# Changing a nanobody against an ATP synthase subunit

The target is the ATP synthase F1 complex delta/epsilon subunit N-terminal domain-containing protein from the Parcubacteria group.

Target sequence: MYLHIYTLAKPVFFEEAQSVRLKTAVGELTILDNHRPLIAPVEKGTITVVDKRGKESTFETEGGTLEVRAGNEVNILAG

Starting nanobody, numbered sequentially: EVQLVESGGGVVQPGGSLRLSCVASRIDFSSNSWAWYRQTPGNQRDWLATIFSSGRTFYADSVKGRFTVSRDNAKNTVYLQMNSLRPEDTALYYCRDGRDGYWGQGTLVTVSS

The two are predicted to dock like this:
């Protein structure tokens, strides 16, 4: 998936990723390649990204929005 | 240490074109993703375009159709082709890597009659 993590309306992290795991209002989600379109509020917590090489990166957020679009595009608006 | 060096900026008339280059050193270029930003005085840096390691590209609405990002992994270089330039494109242009977030020093583009 083509992942952008945004702060202040601009991306601060962008990689091709295998997975991203985060807390949403309906529970913890793990987004993989070709996930169905989805928009969900992101809750305060840790965003965990695994890139295509298997490297893990973590980001702390106070909340925001997860957007999964068609075409394997994933955006996280983090605060 | 990692160095990102932008070049190709200059003065052009409205409607003109420029191609910017960003050469990366001491960093794994081909596995990384690359993006272009620009900044006007007193403002934050605005994102313009991203190119992923696979070659997939994304653009901000303000430049879509006018700007093209590309990469040459053999030269450790990312490019920004800017067409149909407008006075509001006048800015300092930066490249950035997507993994660790290094910045270059920028190259100035001035669009003026």

Every structure and binding outcome here is computed rather than measured.

## F52L+S54N+D97A

Which direction does binding move with F52L+S54N+D97A?

Prediction: Sharply downward.

In the starting binder's CDR2 loop, F52 lies across target Y2, H4, F14, E15 and E16, while S54 hydrogen-bonds to target E16. Binder D97, in CDR3, only grazes target F14. The mutant has no reliable pose. Leucine may cover these strands less well than a ring, though that change is not isolated. The starting design stays.

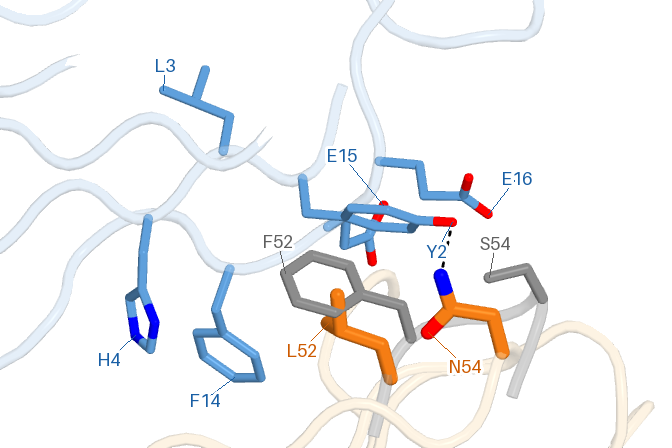
F52L and S54N, with old side chains gray, new ones orange, and target residues including Y2, H4 and E16 blue. Only one of the repeated predictions is pictured each time, with dashes for its possible hydrogen bonds; the description keeps to bonds found in a majority of the models.

## N32E+F52Y+R99K

Does N32E+F52Y+R99K make this binder stickier?

Prediction: Yes, stickier.

Binder Y52 keeps a ring and adds a hydrogen bond to the target's L3 backbone. In CDR3, K99 retains the salt bridge to target E15, adds another to D51 and escapes the like charge of target R53. These gains may outweigh placing CDR1's E32 near the similarly negative target E15. All three changes carry forward.

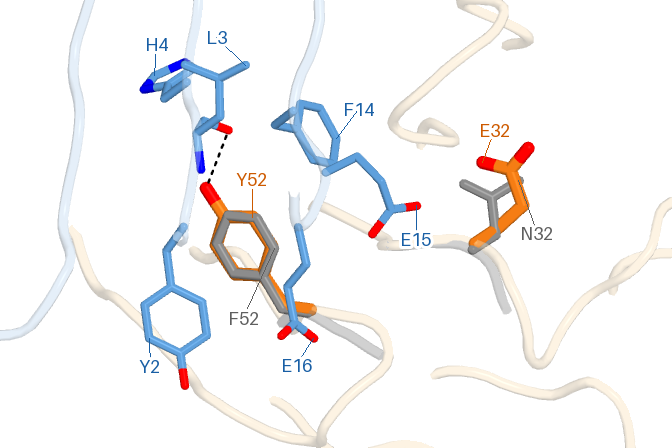
F52Y and N32E near target Y2, L3, E15 and E16.

## S33A+K99F

How does binding shift, if at all, with S33A+K99F?

Prediction: It shifts upward.

In CDR1, A33 gives up serine's hydrogen bonds to target E15 but stays against F14. Binder F99 trades lysine's salt bridges for contact with target K52 and R53, including a backbone hydrogen bond to R53. Their long carbon stems plausibly suit a ring, although neither change is tested alone. This becomes the running best.

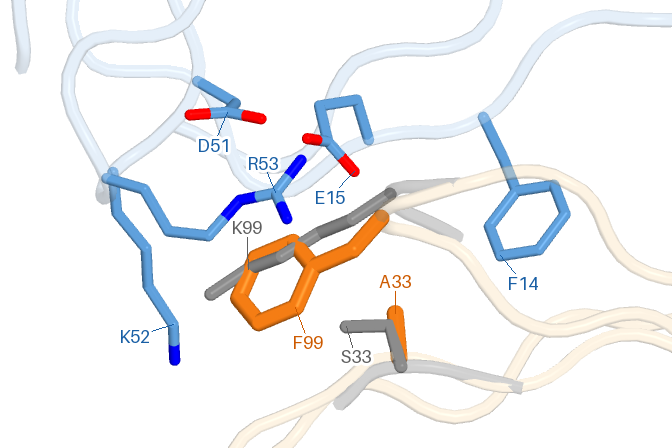
K99F and S33A near target F14, K52 and R53, with the old binder laid onto the new pose.

## A35N+R56Y+D100I

Would A35N+R56Y+D100I bind better or worse than the running best?

Prediction: Far worse.

Binder R56 forms a salt bridge with target E73, and binder D100 pairs with target R53 and K55. The mutant removes both charges and puts a larger, polar group where binder A35 meets target F14. Any of these could hurt. No dependable pose emerges, and the changes are dropped.

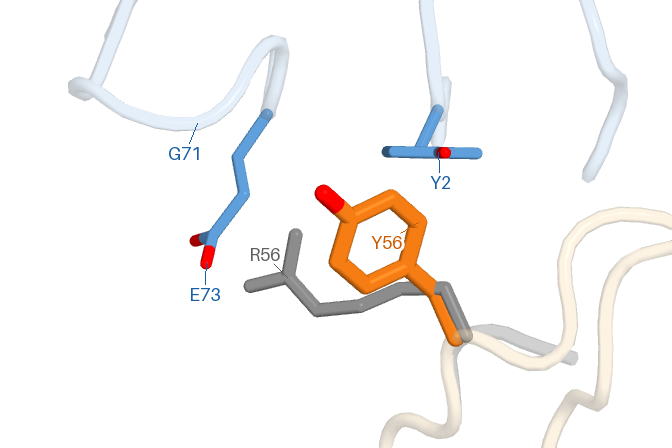
R56Y laid onto the earlier pose, near target Y2, G71 and E73.

## A33S+Y52M+F99T

How does A33S+Y52M+F99T affect the bound state?

Prediction: It is strongly destabilised.

Binder S33 still touches target F14, but M52 loses tyrosine's contact with target H4 and its bond to the L3 backbone. Binder T99 leaves target K52 and R53 for F13 and E15. Losing both rings is a plausible cause. The running best stands.

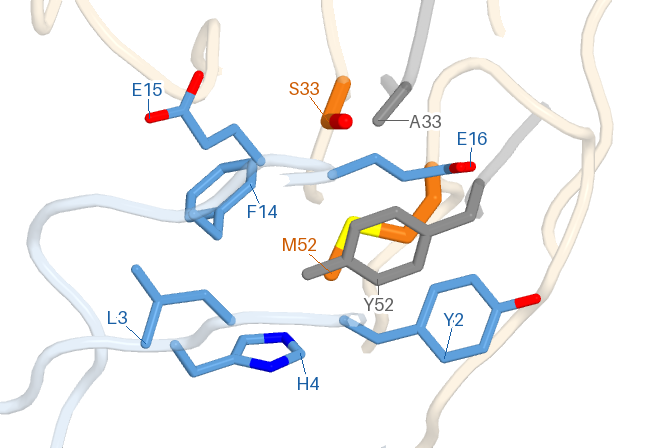
Y52M and A33S near target L3, H4 and F14.

## R56F+G98H+F99Y

Does R56F+G98H+F99Y cost us anything in binding?

Prediction: Yes, a great deal.

The binder adopts a different pose. Its F56 meets target F14, abandoning arginine's bonds to target G71 and E73. Binder H98 bonds to the target's V12 backbone, whereas glycine made little contact, and binder Y99 moves from target K52 and R53 to F13 and E15. The new contacts apparently cannot replace the old, and nothing is kept.

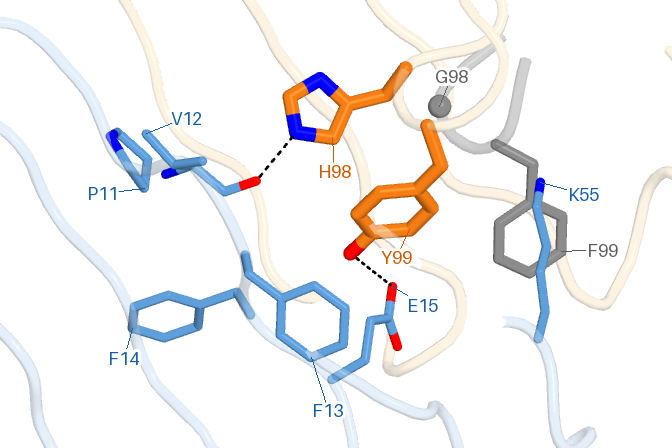
F99Y and G98H near target V12, F13 and E15, with the old binder laid onto the new pose.

## Y52I+R96L

Which way does binding move with Y52I+R96L?

Prediction: Steeply downward.

Isoleucine replaces the binder ring spanning target Y2, H4, E15 and E16, while leucine shortens CDR3's R96, which rests against target F14. Both may leave surface uncovered, but there is no trustworthy pose to confirm it. The running best is unchanged.

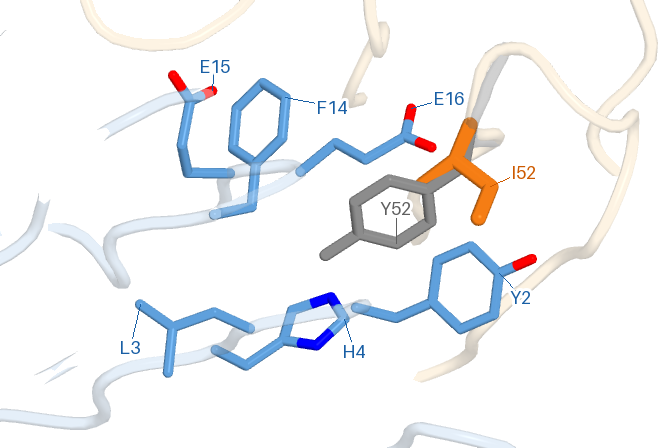
Y52I laid onto the earlier pose, near target Y2, H4, E15 and E16.

## S54T

Does S54T make the binder stickier to the target?

Prediction: Yes, stickier.

Threonine preserves serine's hydrogen bond to target Y2 and also nestles against that residue, probably through its extra methyl group. Next door, binder S53 gains a backbone hydrogen bond to target E16. This lone change earns the credit and carries forward.

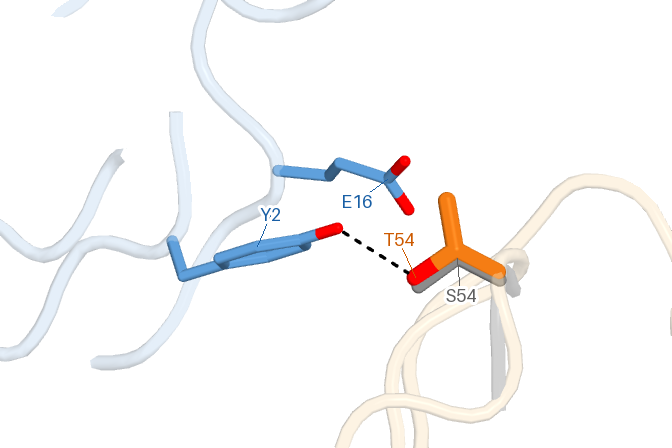
S54T beside target Y2 and E16.

## A33K

How, if at all, does binding shift with A33K?

Prediction: It shifts far downward.

Lysine keeps alanine's contact with target F14, bonds to its backbone and forms a salt bridge with target E15. However, the pose shifts: binder A35 loses target F14, and binder Y37 no longer rests on target P11. Making room for a long side chain seems to cost more than its bonds repay. Alanine stays.

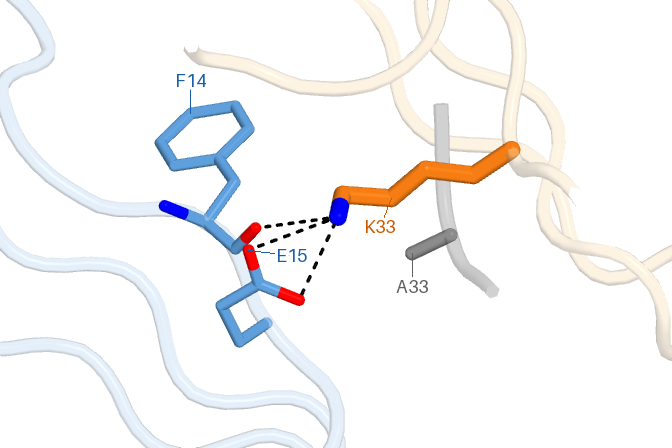
A33K beside target F14 and E15.

## Y52W+F58Y

Would Y52W+F58Y bind better or worse than the running best?

Prediction: Neither; about the same.

Binder W52 loses the bond to the target's L3 backbone but reaches F14. Also in CDR2, Y58 keeps target H4 and exchanges Y2 and E73 for a hydrogen bond to target R69. These positions appear to tolerate other rings, at least together. The changes are not adopted.

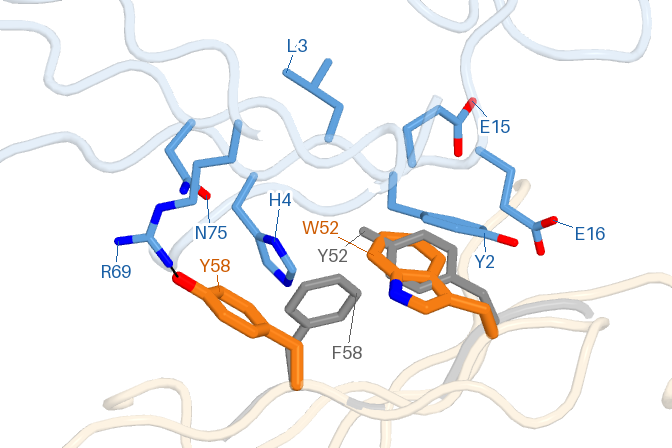
Y52W and F58Y near target Y2, L3, H4 and R69.

## T54S+F58A+D97Y

What does T54S+F58A+D97Y do to the bound state?

Prediction: It greatly destabilises it.

The mutant undoes the helpful threonine, strips away the binder ring touching target Y2, H4 and E73, and adds bulk where binder D97 only brushes target F14. Reduced coverage of target Y2 may contribute, though the pose is uncertain. The running best holds.

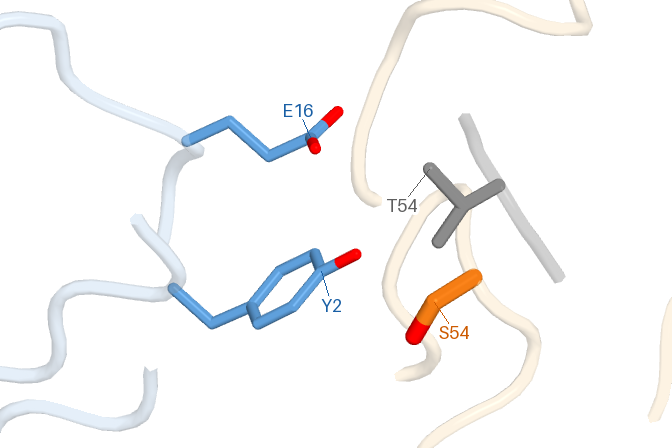
T54S beside target Y2 and E16.

## S53I

Does S53I cost us any binding?

Prediction: Yes, much is lost.

In CDR2, S53 hydrogen-bonds to target E16 and K52. Isoleucine has no hydroxyl and brings greasy bulk to these charged residues, which probably explains why no convincing pose appears. Serine stays.

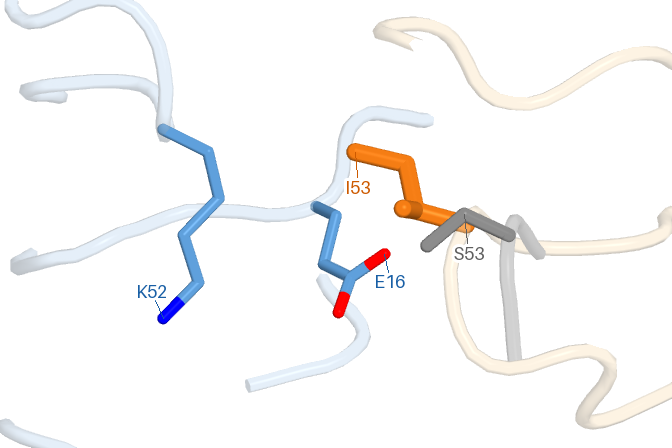
S53I beside target E16 and K52.

## A35L+T50Y+F99Y

Which direction does binding move with A35L+T50Y+F99Y?

Prediction: Far downward.

Binder A35 and T50 both sit against target F14, and T50 hydrogen-bonds to target H4. Enlarging them may crowd this patch, while F99Y adds a hydroxyl to the ring beside target K52 and R53. The mutant cannot be placed reliably, and the effects cannot be separated. None is kept.

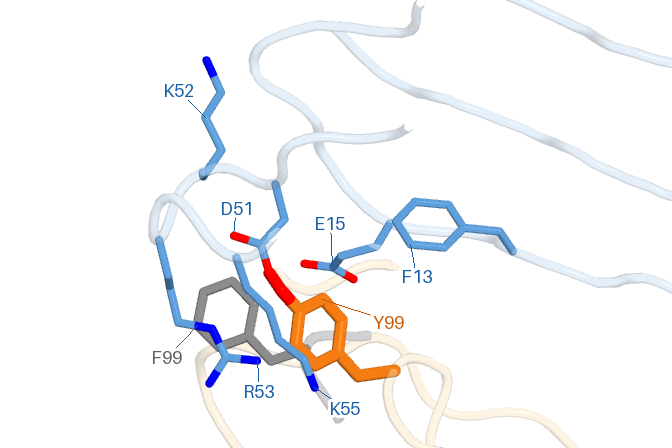
F99Y near target F13, E15, K52 and R53.

## T50K+T54L+F99L

Does T50K+T54L+F99L make this binder stickier?

Prediction: No, much less sticky.

The binder's threonines hydrogen-bond to target H4 and Y2, and both lose their hydroxyls. Lysine also brings a charge toward target F14, and L99 offers no ring to target K52 and R53. Each could contribute, but the pose is unresolved. The running best remains.

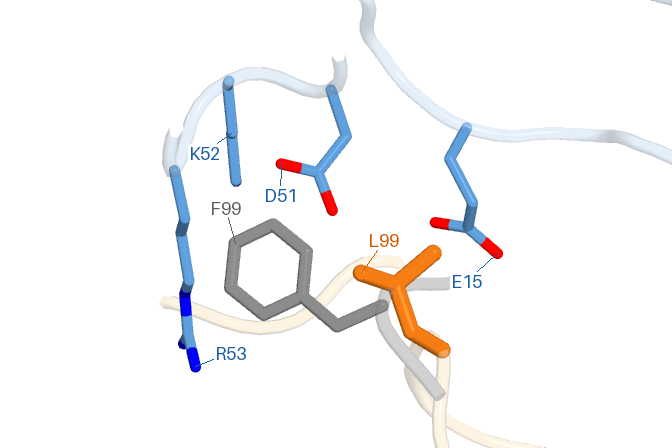
F99L near target E15, D51, K52 and R53.

## Y52F+D97S+F99Y

How does binding shift, if at all, with Y52F+D97S+F99Y?

Prediction: It shifts sharply downward.

The binder loses the Y52 hydroxyl that bonds to target L3, gains one at position 99 and sheds the charge of D97, which scarcely meets the target. No credible pose results, and the old contacts do not readily explain so large a fall. The mutant is set aside.

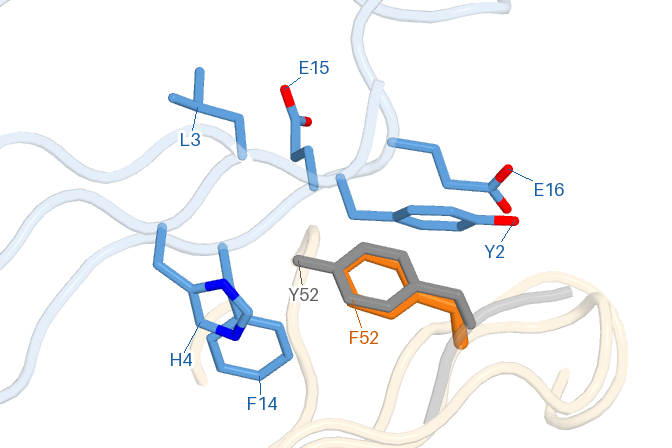
Y52F near target Y2, L3, H4 and E16.

## S31Y+W34T+Y52F

Would S31Y+W34T+Y52F bind better or worse than the running best?

Prediction: Better.

In CDR1, Y31 keeps serine's backbone hydrogen bond to target K52 and now leans against that residue, a possible source of the gain. Binder position 34 only skims target F14, before and after. Binder F52 loses the bond to target L3 but retains the ring contacts. That bond thus looks dispensable, pointing to D97S or F99Y in the previous mutant. All three changes carry forward.

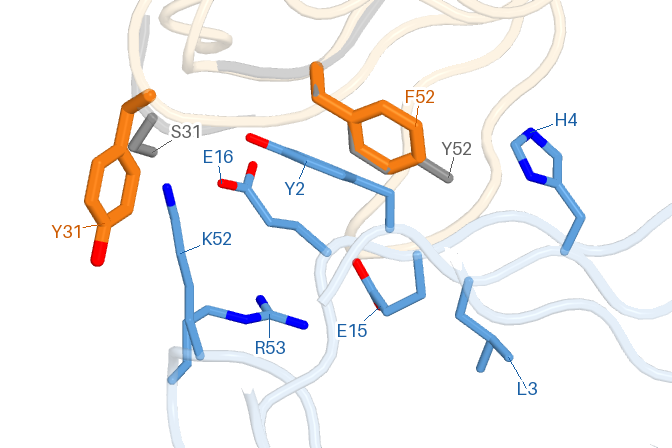
Y52F and S31Y near target L3, H4, K52 and R53.

## A33I+S53T

How would you characterise the impact of A33I+S53T on the bound state?

Prediction: It is heavily destabilised.

Both changes add branching where small binder residues sit: A33 against target F14, and S53 bonded to target E16 and K52. Threonine keeps a hydroxyl, so crowding is a reasonable guess, though no firm pose supports it. Neither change is kept.

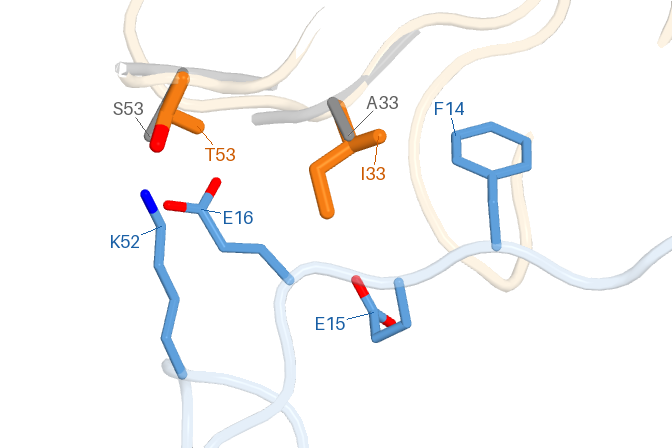
S53T and A33I laid onto the earlier pose, near target F14, E16 and K52.

## What this target wants

The best design overall is S31Y+N32E+S33A+W34T+S54T+R99F, predicted to bind far better than the start, with a confidently modelled interface.

Final sequence: EVQLVESGGGVVQPGGSLRLSCVASRIDFSYEATAWYRQTPGNQRDWLATIFSTGRTFYADSVKGRFTVSRDNAKNTVYLQMNSLRPEDTALYYCRDGFDGYWGQGTLVTVSS

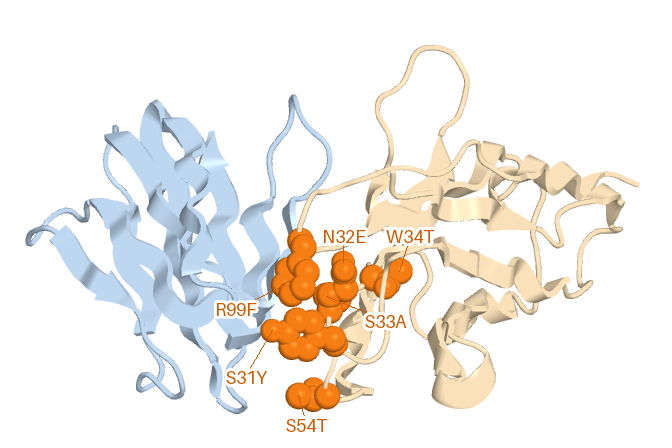
The final complex, with the target pale blue, the binder pale orange and side chains that differ from the start as orange spheres.

The predictions favor aromatic rings at binder positions 52 and 58, covering target Y2 and H4, and threonine at binder 54 to both bond with and touch that tyrosine. Around target F14 they favor compact binder residues: A33, A35 and T50. Binder S53 supplies a small polar partner for target E16 and K52.

On the target's K52–R53 loop, the favored design places binder Y31 and F99, although neither is tested alone. It also keeps salt bridges from binder D100 to target R53 and K55, and from binder R56 to target E73.

The clearest things to avoid in the binder are lysine at 33 and isoleucine at 53, each predicted to weaken binding greatly by itself. Combined changes also caution against non-aromatic residues at 52 or 58, bulk at 35 or 50, and replacing R56, D97, F99 or D100.